# Antibody variants against a bacterial DUF5678 domain-containing protein

A lysine on the first helix of the target, a bacterial DUF5678 domain-containing protein, sat among three acidic side chains of the starting antibody Fv. All structures and binding effects described here were computed, not measured.

Target: MTDKKRFLEKNSILIKEFDRYVLEHPAFANKIPDNALVVMHLEGDDEFNNWAKETAQSVAEKDNPIVYVTITELKPVRSRIEKLKLELAA

Starting design: VH: QVQLVQSGAEVKKPGSSVKVSCKASGYTSDDYLISWVRQAPGQGLEYLGIIDLEDGETNYNEKFKGRVTITADKSTSTAYMELSSLRSEDTAVYYCARGPLMDFEIPNPEFVWGQGTMVTVSS VL: DVVMTQSPLSLPVTLGQPASISCRSSQNFLNLIAGPNLYWFQQRPGQSPRRLIYKVSKRDSGVPDRFSGSGSGTDFTLKISRVEAEDVGVYYCMQSFFDTWTFGQGTKLEIK

Co-folded model of the target and the binder:
Amino acid sequence: MTDKKRFLEKNSILIKEFDRYVLEHPAFANKIPDNALVVMHLEGDDEFNNWAKETAQSVAEKDNPIVYVTITELKPVRSRIEKLKLELAA
Amino acid sequence: QVQLVQSGAEVKKPGSSVKVSCKASGYTSDDYLISWVRQAPGQGLEYLGIIDLEDGETNYNEKFKGRVTITADKSTSTAYMELSSLRSEDTAVYYCARGPLMDFEIPNPEFVWGQGTMVTVSS
Amino acid sequence: DVVMTQSPLSLPVTLGQPASISCRSSQNFLNLIAGPNLYWFQQRPGQSPRRLIYKVSKRDSGVPDRFSGSGSGTDFTLKISRVEAEDVGVYYCMQSFFDTWTFGQGTKLEIK
Repeated sequence: MTDKKRFLEKNSILIKEFDRYVLEHPAFANKIPDNALVVMHLEGDDEFNNWAKETAQSVAEKDNPIVYVTITELKPVRSRIEKLKLELAA
Repeated sequence: QVQLVQSGAEVKKPGSSVKVSCKASGYTSDDYLISWVRQAPGQGLEYLGIIDLEDGETNYNEKFKGRVTITADKSTSTAYMELSSLRSEDTAVYYCARGPLMDFEIPNPEFVWGQGTMVTVSS
Repeated sequence: DVVMTQSPLSLPVTLGQPASISCRSSQNFLNLIAGPNLYWFQQRPGQSPRRLIYKVSKRDSGVPDRFSGSGSGTDFTLKISRVEAEDVGVYYCMQSFFDTWTFGQGTKLEIK
């Protein structure tokens, strides 16, 4: 997997998490200017953050202020299984 | 220009499998994805899955996971879609389509459809 | 999962009159770096789909200027300023996000 694809994949994961966050915190969306170009950053991942910053600078238009959303902490990945049942086939 | 040429029409019995090919010709970029989309008679377009030609990684529509397998032969620029355990409702035209991975950066990104492959599932 | 909802699903139009097709996305943030991108496709009877519009409002090469796309947020529109006989077919919006494509249901445009 190329570095560019690795960054795109991480970016897509962060965007999905951000979309869920905004659905649960609707007042937060009001803080983002309507015409802003939104850029995801993840604290502690300088390589990704540099890629995202450079990409935003290359695609930003004059009337799009750039806004960074820096995720400082993600919850750990845990199983969503609440109940299960094991059955042996005959 | 990139062109996508698909294999010919197929007639299959229920319970069998079909494998449709999609050959890319012309100039290509390593950043392209090949998607598979089907269209049952009189119905809309339905996404099946996608493959990255560079690294062979795939993503499938959950509805078809377990029945659809998408592969690629990088040396021949050919993608394949195999659908197993065929049923009559799998009767459709199957399309491949190609677009760039990074289309947000490209001023006029290429997007190309194959000509379609009719797959008929009947007993 | 993203859902793309088109309306109307059937659109009878008189020749020479305008037509408008709506597409609504369940995902809100299209102004994100490498975020979702919106396309419009035309499928004439018996043919493969053809791209009309990419990046919400940009016409593909060879697409007549009577076709225009607009919208932002979750709401997008394809307009045909004057419908011609060759415009008969089904129109699809599609959202592309990373490795996933999501189509609307399609809108069948017919001349009445």

Numbering is sequential along each chain, with antibody residues labelled heavy or light; the others belong to the target.

That lysine, Lys5, formed salt bridges with heavy Asp52, Asp55 and Glu57 in CDR-H2. CDR-H3 and CDR-L3 lay along the same helix, while CDR-L1 paired with the target strand at Val38.

## 1. Heavy Asp31 and light Phe97

Heavy aspartate 31 to isoleucine with light phenylalanine 97 to tyrosine left a large predicted advantage with the starting design, the first incumbent. Heavy Asp31 had no stable contact, whereas light Phe97 lay against Ser12, Ile15 and Lys16. The added hydroxyl may have suited that surface poorly, but the candidate could not be placed reliably and neither mutation was isolated.

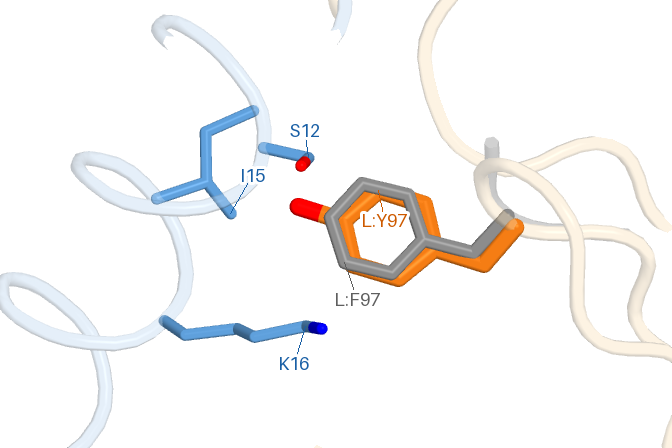
Light phenylalanine 97 (gray) to tyrosine (orange), overlaid on the earlier pose, with target Ser12, Ile15 and Lys16 (blue). Here and below, any dashes link polar atoms that lie close in one sampled model; the text follows the consensus of the predictions, so the two can differ.

## 2. Heavy Asp55 and light Ile33

Following heavy aspartate 55 to isoleucine and light isoleucine 33 to phenylalanine, predicted binding was severely impaired. One mutation removed a charge partner of Lys5; the other put a ring where a branched side chain had fitted among Leu37, Val39, Thr55 and Ala56. Without a dependable model, lost charge and crowding both remained plausible.

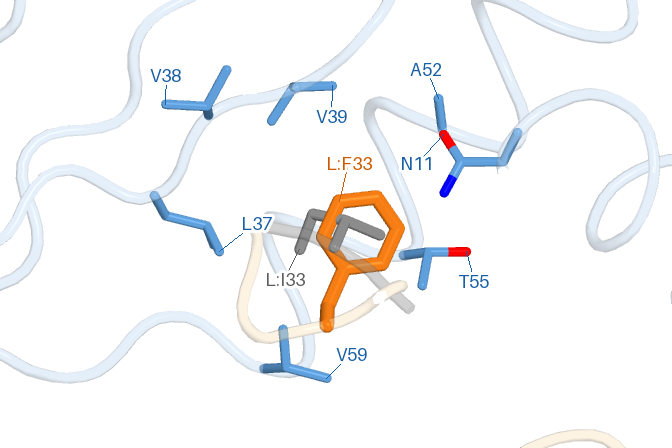
Light isoleucine 33 to phenylalanine, with target Leu37, Val39 and Thr55.

## 3. Light Leu32

Under light leucine 32 to threonine, computed affinity went down. The leucine had rested on Ile15 and Val38. A shorter, polar side chain probably covered this hydrophobic patch less well, although the candidate's position was uncertain.

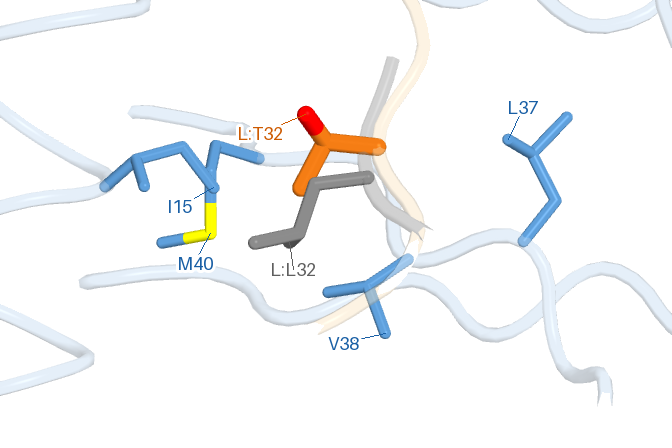
Light leucine 32 to threonine, with target Ile15, Val38 and Met40.

## 4. Heavy Leu101

The candidate bearing heavy leucine 101 to lysine was predicted to stick less well than the incumbent. The CDR-H3 leucine had packed against Lys5 and Leu8, while its replacement found no lasting partner. Lost packing and a positive charge near Lys5 likely outweighed a new contact between light Leu32 and Met40.

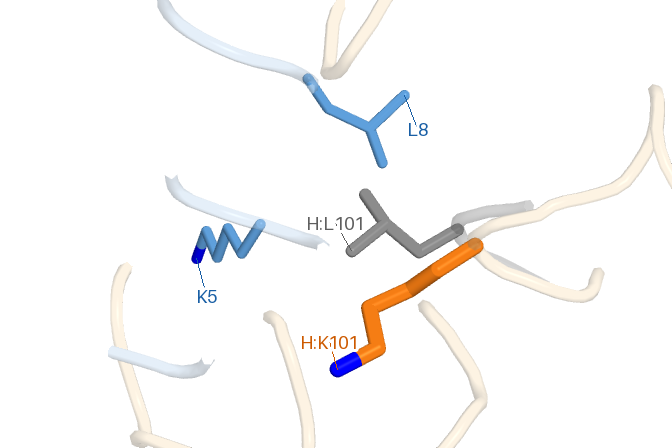
Heavy leucine 101 to lysine, with target Lys5 and Leu8.

## 5. Heavy Asp31 and light Phe97

With heavy aspartate 31 to glutamate and light phenylalanine 97 to isoleucine, the modelled antibody engaged less tightly than the incumbent. Heavy position 31 still lacked a stable contact. Light Ile97 kept Ser12 and Ile15 but lost Lys16, and light Leu32 gained Met40. The ring's reach may have mattered, though the two effects were not separated.

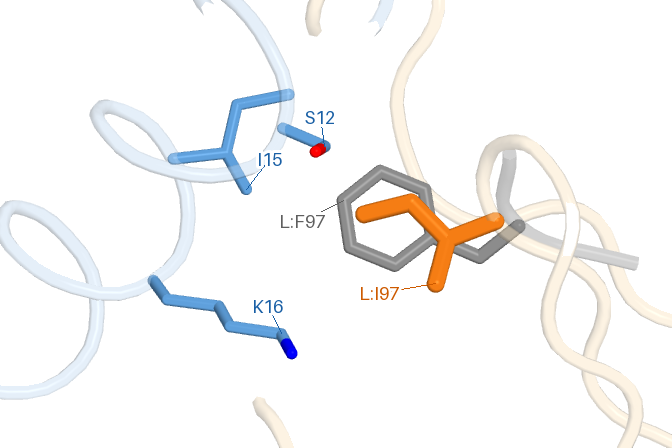
Light phenylalanine 97 to isoleucine, with target Ser12, Ile15 and Lys16.

## 6. Heavy Asp55

Heavy aspartate 55 to leucine was tested, and predicted affinity worsened sharply. No reliable complex emerged. Leucine resembles aspartate in shape but cannot form a salt bridge with Lys5, suggesting that this position needed the carboxylate.

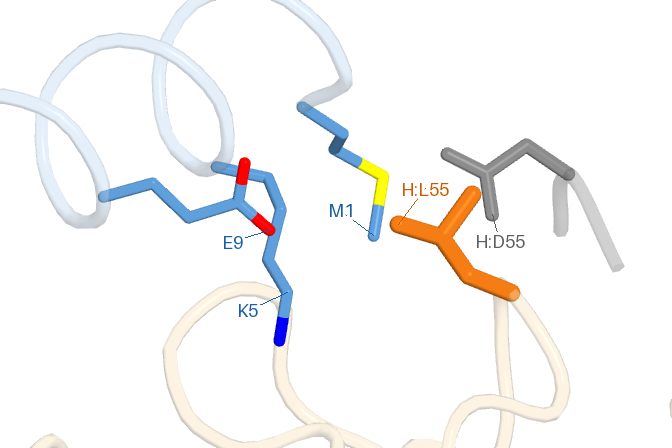
Heavy aspartate 55 to leucine, with target Met1, Lys5 and Glu9.

## 7. Light Asn31

Light asparagine 31 to tyrosine, set against the incumbent, gave the candidate the predicted advantage and was carried forward. The asparagine had touched Leu37 and hydrogen-bonded to the backbones of Ala36 and Val38. In a shifted pose, the tyrosine lay against Ile15, Phe18, Asp19 and Val38 and hydrogen-bonded to Asp19.

Light Asn28 also reached Asp19, and light Phe29 met Phe18. Light Leu32 moved its side chain from Ile15 and Val38 to Val39, Ala52, Thr55 and Ala56, and took over light Ile33's backbone bond to Asn11. Aromatic coverage around Phe18 may explain the gain.

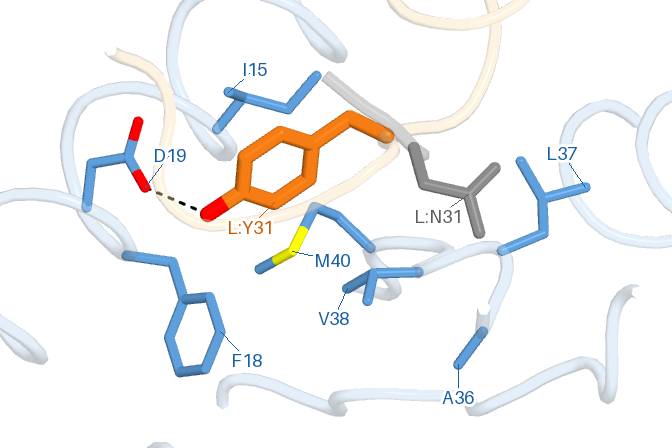
Light asparagine 31 to tyrosine, with target Ile15, Phe18, Asp19 and Val38.

## 8. Heavy Met102 and light Leu32

Following heavy methionine 102 to glutamate and light leucine 32 to phenylalanine, the complex showed improved computed binding, and both mutations were kept. Heavy Glu102 preserved packing against Lys4 and Leu8, exchanging a backbone hydrogen bond to Lys4 for a salt bridge. Light Phe32 covered Ile15, Phe18, Val38 and Met40.

The pose shifted again: light Tyr31 moved to the strand, light Ile33 regained Asn11, and light Asn28 and Phe29 lost their recent contacts. Charge pairing, aromatic packing or both could have helped.

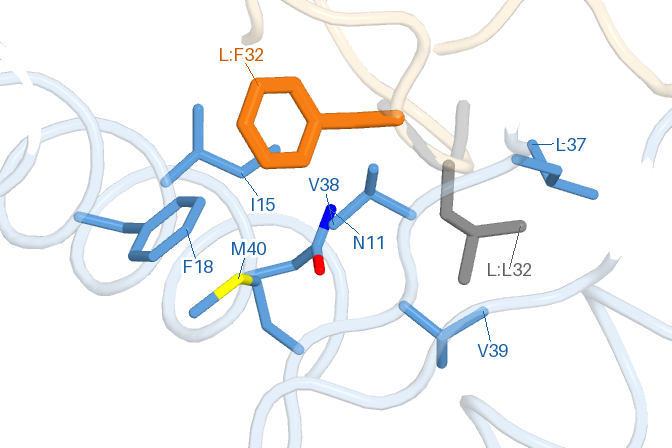
Light leucine 32 to phenylalanine, with target Ile15, Phe18, Val38 and Met40.

## 9. Heavy Phe104 and light Ile33

Under heavy phenylalanine 104 to asparagine and light isoleucine 33 to tyrosine, expected affinity fell steeply. Heavy Phe104 had covered Thr55 and Val59, and light Ile33 had filled a pocket between the strand and the helix bearing Trp51, Ala52 and Ala56. Lost hydrophobic surface or an overfilled pocket could be responsible; the new arrangement was unresolved.

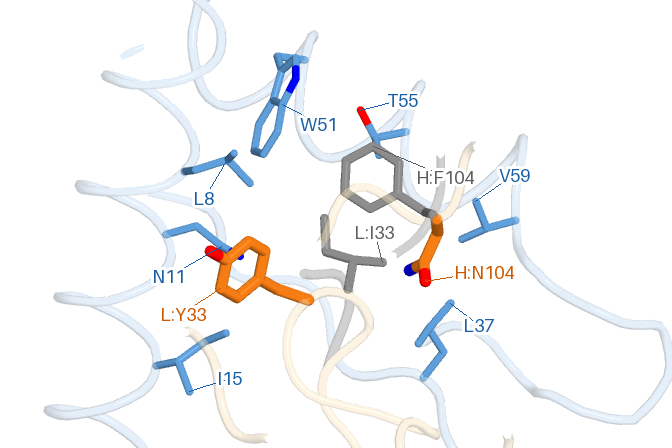
Light isoleucine 33 to tyrosine and heavy phenylalanine 104 to asparagine, with target Leu37, Trp51, Thr55 and Val59.

## 10. Light Phe32 and Phe97

The candidate bearing light phenylalanine 32 to tryptophan and light phenylalanine 97 to isoleucine was predicted to stick far worse than the incumbent. Both original rings had contacted Ile15. Tryptophan may have been too bulky, and isoleucine had lost Lys16 in candidate 5, but no trustworthy structure distinguished these explanations.

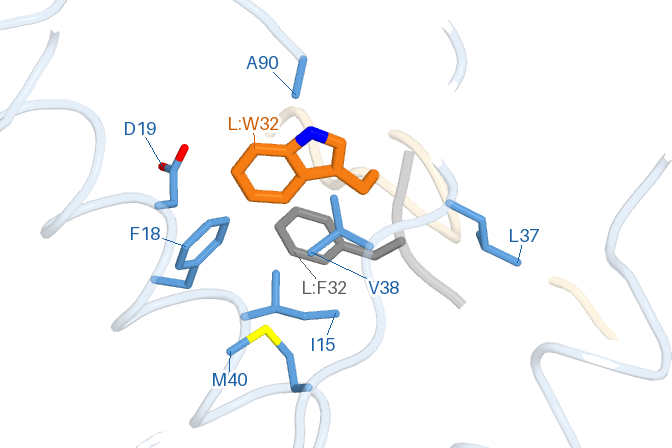
Light phenylalanine 32 to tryptophan, with target Ile15, Phe18, Val38 and Met40.

## 11. Heavy Asp52 and light Phe32

With heavy aspartate 52 to glutamine and light phenylalanine 32 to glutamate, the antibody was expected to engage far less tightly. The first mutation neutralized a partner of Lys5, and the second brought charge to the hydrophobic patch around Phe18. Either could have been costly, and the binding geometry remained uncertain.

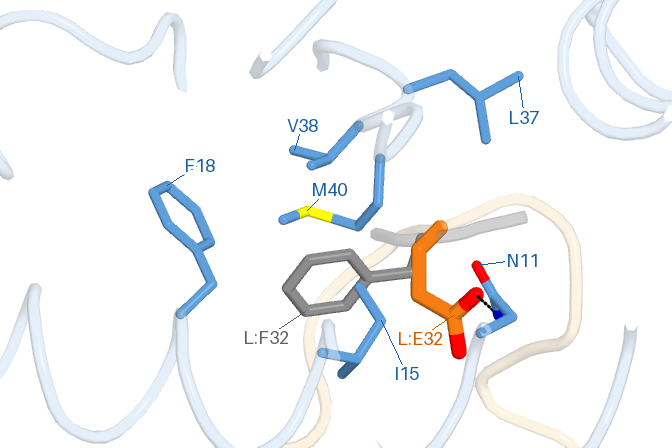
Light phenylalanine 32 to glutamate, with target Ile15, Phe18, Val38 and Met40.

## 12. Light Gly35

Light glycine 35 to alanine was evaluated, and computed affinity worsened greatly. Both residues only grazed Ile15, so the contacts did not explain the loss. CDR-L1 may need a backbone conformation that glycine adopts more easily.

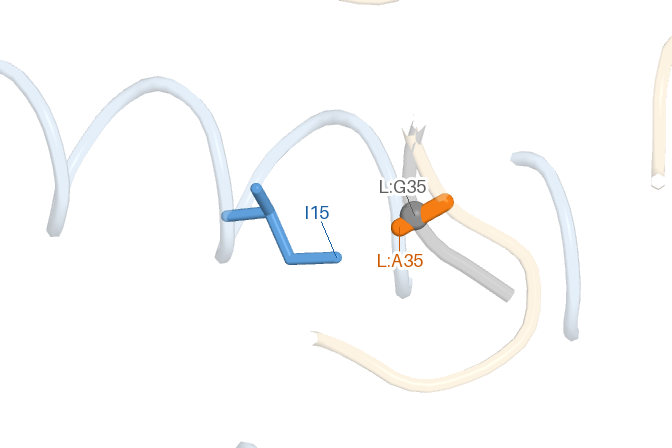
Light glycine 35 to alanine, with target Ile15.

## 13. Light Tyr31 and Phe32

Light tyrosine 31 to asparagine with light phenylalanine 32 to isoleucine left the incumbent a wide predicted advantage. Light Tyr31 had contacted Ala36, Leu37 and Asn64; the candidate's contacts could not be assigned. Because asparagine had fitted the strand originally, losing the ring over Phe18 and Met40 seemed the likelier cause, though it was not isolated.

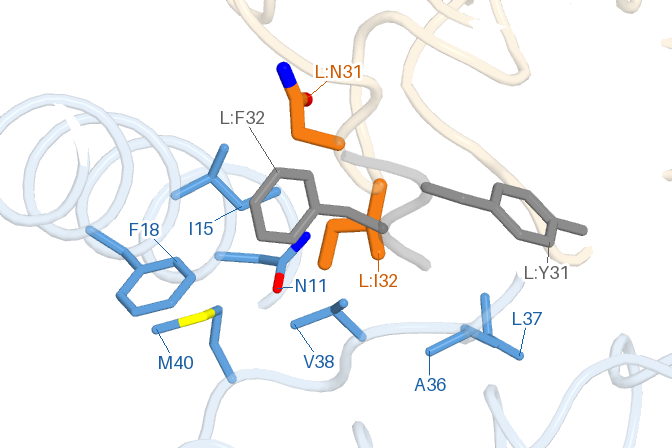
Light phenylalanine 32 to isoleucine and light tyrosine 31 to asparagine, overlaid on the earlier pose, with target Phe18, Ala36, Val38 and Met40.

## 14. Light Tyr31

Following light tyrosine 31 to tryptophan, modelled binding was impaired. The backbone bond to Val38 survived, but packing against Ala36, Leu37 and Asn64 disappeared. The larger ring apparently could not settle along the strand.

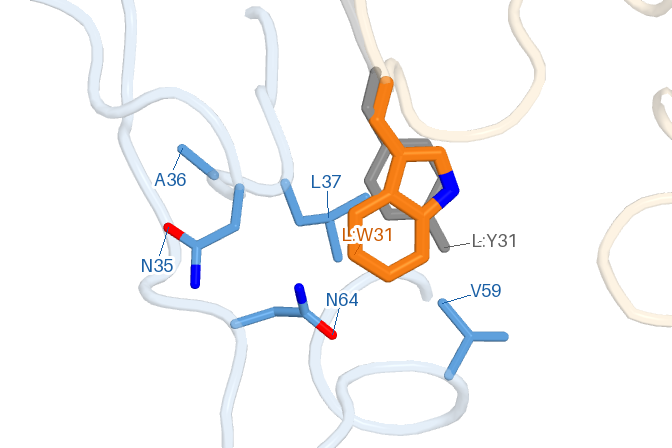
Light tyrosine 31 to tryptophan, with target Ala36, Leu37 and Asn64.

## 15. Heavy Glu102 and light Ala34

Under heavy glutamate 102 to aspartate and light alanine 34 to lysine, predicted affinity dropped sharply. The shorter acid may have reached Lys4 and Leu8 poorly. Alternatively, lysine may not have fitted where light Ala34 had brushed Leu8, Asn11 and Ile15. No credible pose settled the question.

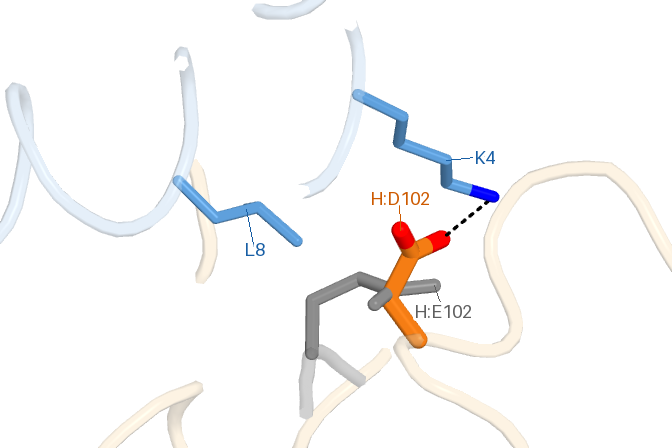
Heavy glutamate 102 to aspartate, with target Lys4 and Leu8.

## 16. Heavy Asp55

The candidate bearing heavy aspartate 55 to asparagine was computed to hold the target far less well than the incumbent. The salt bridge to Lys5 vanished, and no persistent contact replaced it. Since asparagine preserves size and polarity, this result and candidate 6 pointed to the negative charge itself.

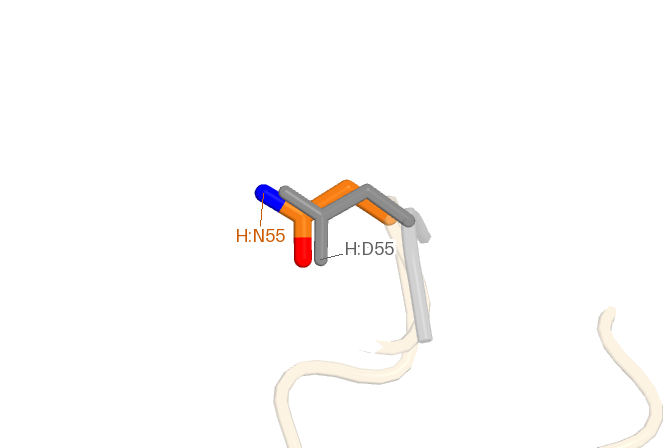
Heavy aspartate 55 to asparagine, with the earlier antibody overlaid on the new pose and no target residue near enough to draw.

## 17. Heavy Glu54 and Glu102

With heavy glutamate 54 to aspartate and heavy glutamate 102 to arginine, predicted engagement was much weaker than the incumbent's. Heavy Glu54 had no consistent target partner, while heavy Glu102 had paired with Lys4. Repulsion between arginine and Lys4 was plausible, but the mutations came together and the complex was poorly defined.

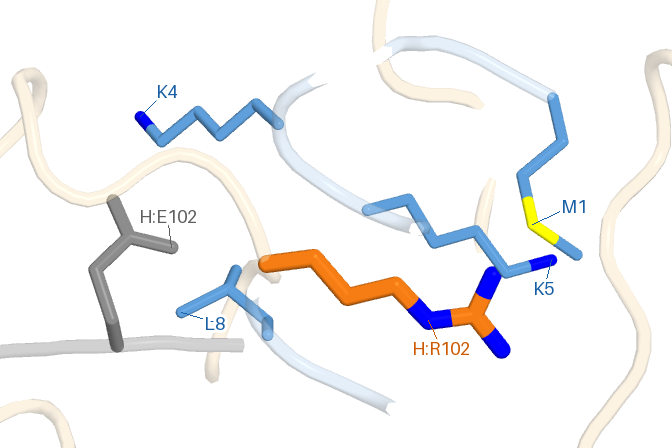
Heavy glutamate 102 to arginine, overlaid on the earlier pose, with target Lys4, Lys5 and Leu8.

## 18. Light Tyr31 and Ile33

Light tyrosine 31 to asparagine and light isoleucine 33 to leucine were tested together; predicted affinity improved, and both were kept. Light Asn31 traded the tyrosine's packing for a hydrogen bond to the Ala36 backbone. Light Leu33 retained Asn11, Val39, Ala52, Thr55 and Ala56 but lost Leu37 and Trp51. Both kept their backbone bonds to Val38. The loop may have fitted more comfortably, though contacts alone did not explain the gain.

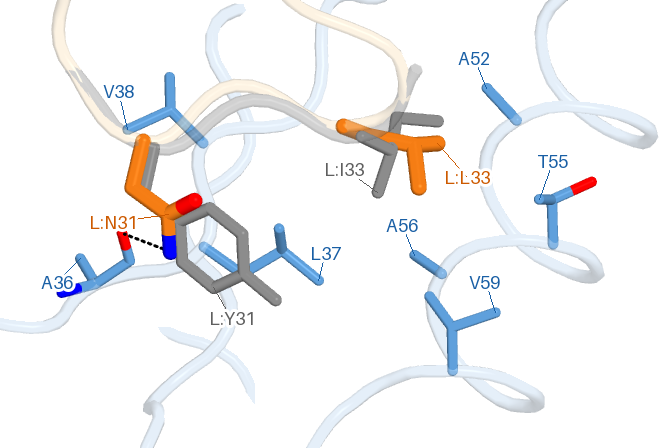
Light isoleucine 33 to leucine and light tyrosine 31 to asparagine, with target Ala36, Val38, Ala52 and Thr55.

## The final design and what the target favored

Candidate 18 ranked highest, with far better predicted binding than the start and a confidently modelled interface. It differed from the start at heavy Glu102, light Phe32 and light Leu33.

Final design: VH: QVQLVQSGAEVKKPGSSVKVSCKASGYTSDDYLISWVRQAPGQGLEYLGIIDLEDGETNYNEKFKGRVTITADKSTSTAYMELSSLRSEDTAVYYCARGPLEDFEIPNPEFVWGQGTMVTVSS VL: DVVMTQSPLSLPVTLGQPASISCRSSQNFLNFLAGPNLYWFQQRPGQSPRRLIYKVSKRDSGVPDRFSGSGSGTDFTLKISRVEAEDVGVYYCMQSFFDTWTFGQGTKLEIK

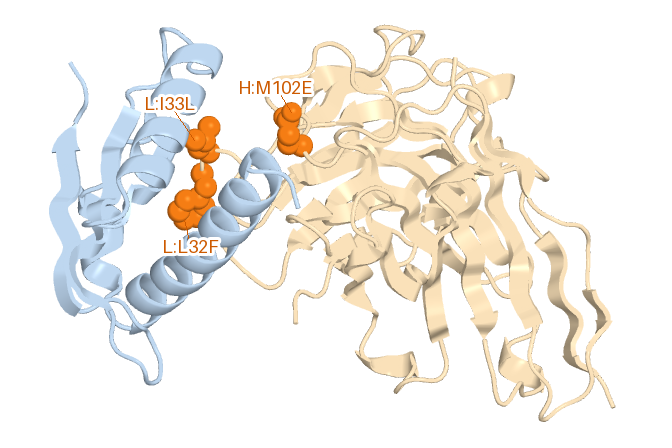
The final complex, with the target pale blue, the antibody pale orange and side chains differing from the start as orange spheres.

The predictions favored acids around Lys5, at heavy positions 52, 55 and 57, with the clearest evidence for heavy Asp55. Hydrophobic residues covered the helices: heavy Leu101 and light Phe98 at Leu8, heavy Phe104 at Thr55 and Val59, and light Phe97 at Ser12, Ile15 and Lys16. Heavy Glu102 retained only its Leu8 contact in the final model, leaving the value of its salt bridge uncertain.

In CDR-L1, the predictions favored backbone pairing with Val38, phenylalanine at light 32 over Ile15, Phe18 and Met40, and an aliphatic residue at light 33. Light 31 accepted asparagine or tyrosine, depending on its neighbours, and light 35 fared much better as glycine than as alanine.

They disfavored neutralizing heavy Asp55, lysine at heavy 101, tryptophan at light 31 and threonine at light 32. Paired mutations also argued, less directly, against aromatic rings at light 33, charge or extra bulk at light 32, and arginine facing Lys4.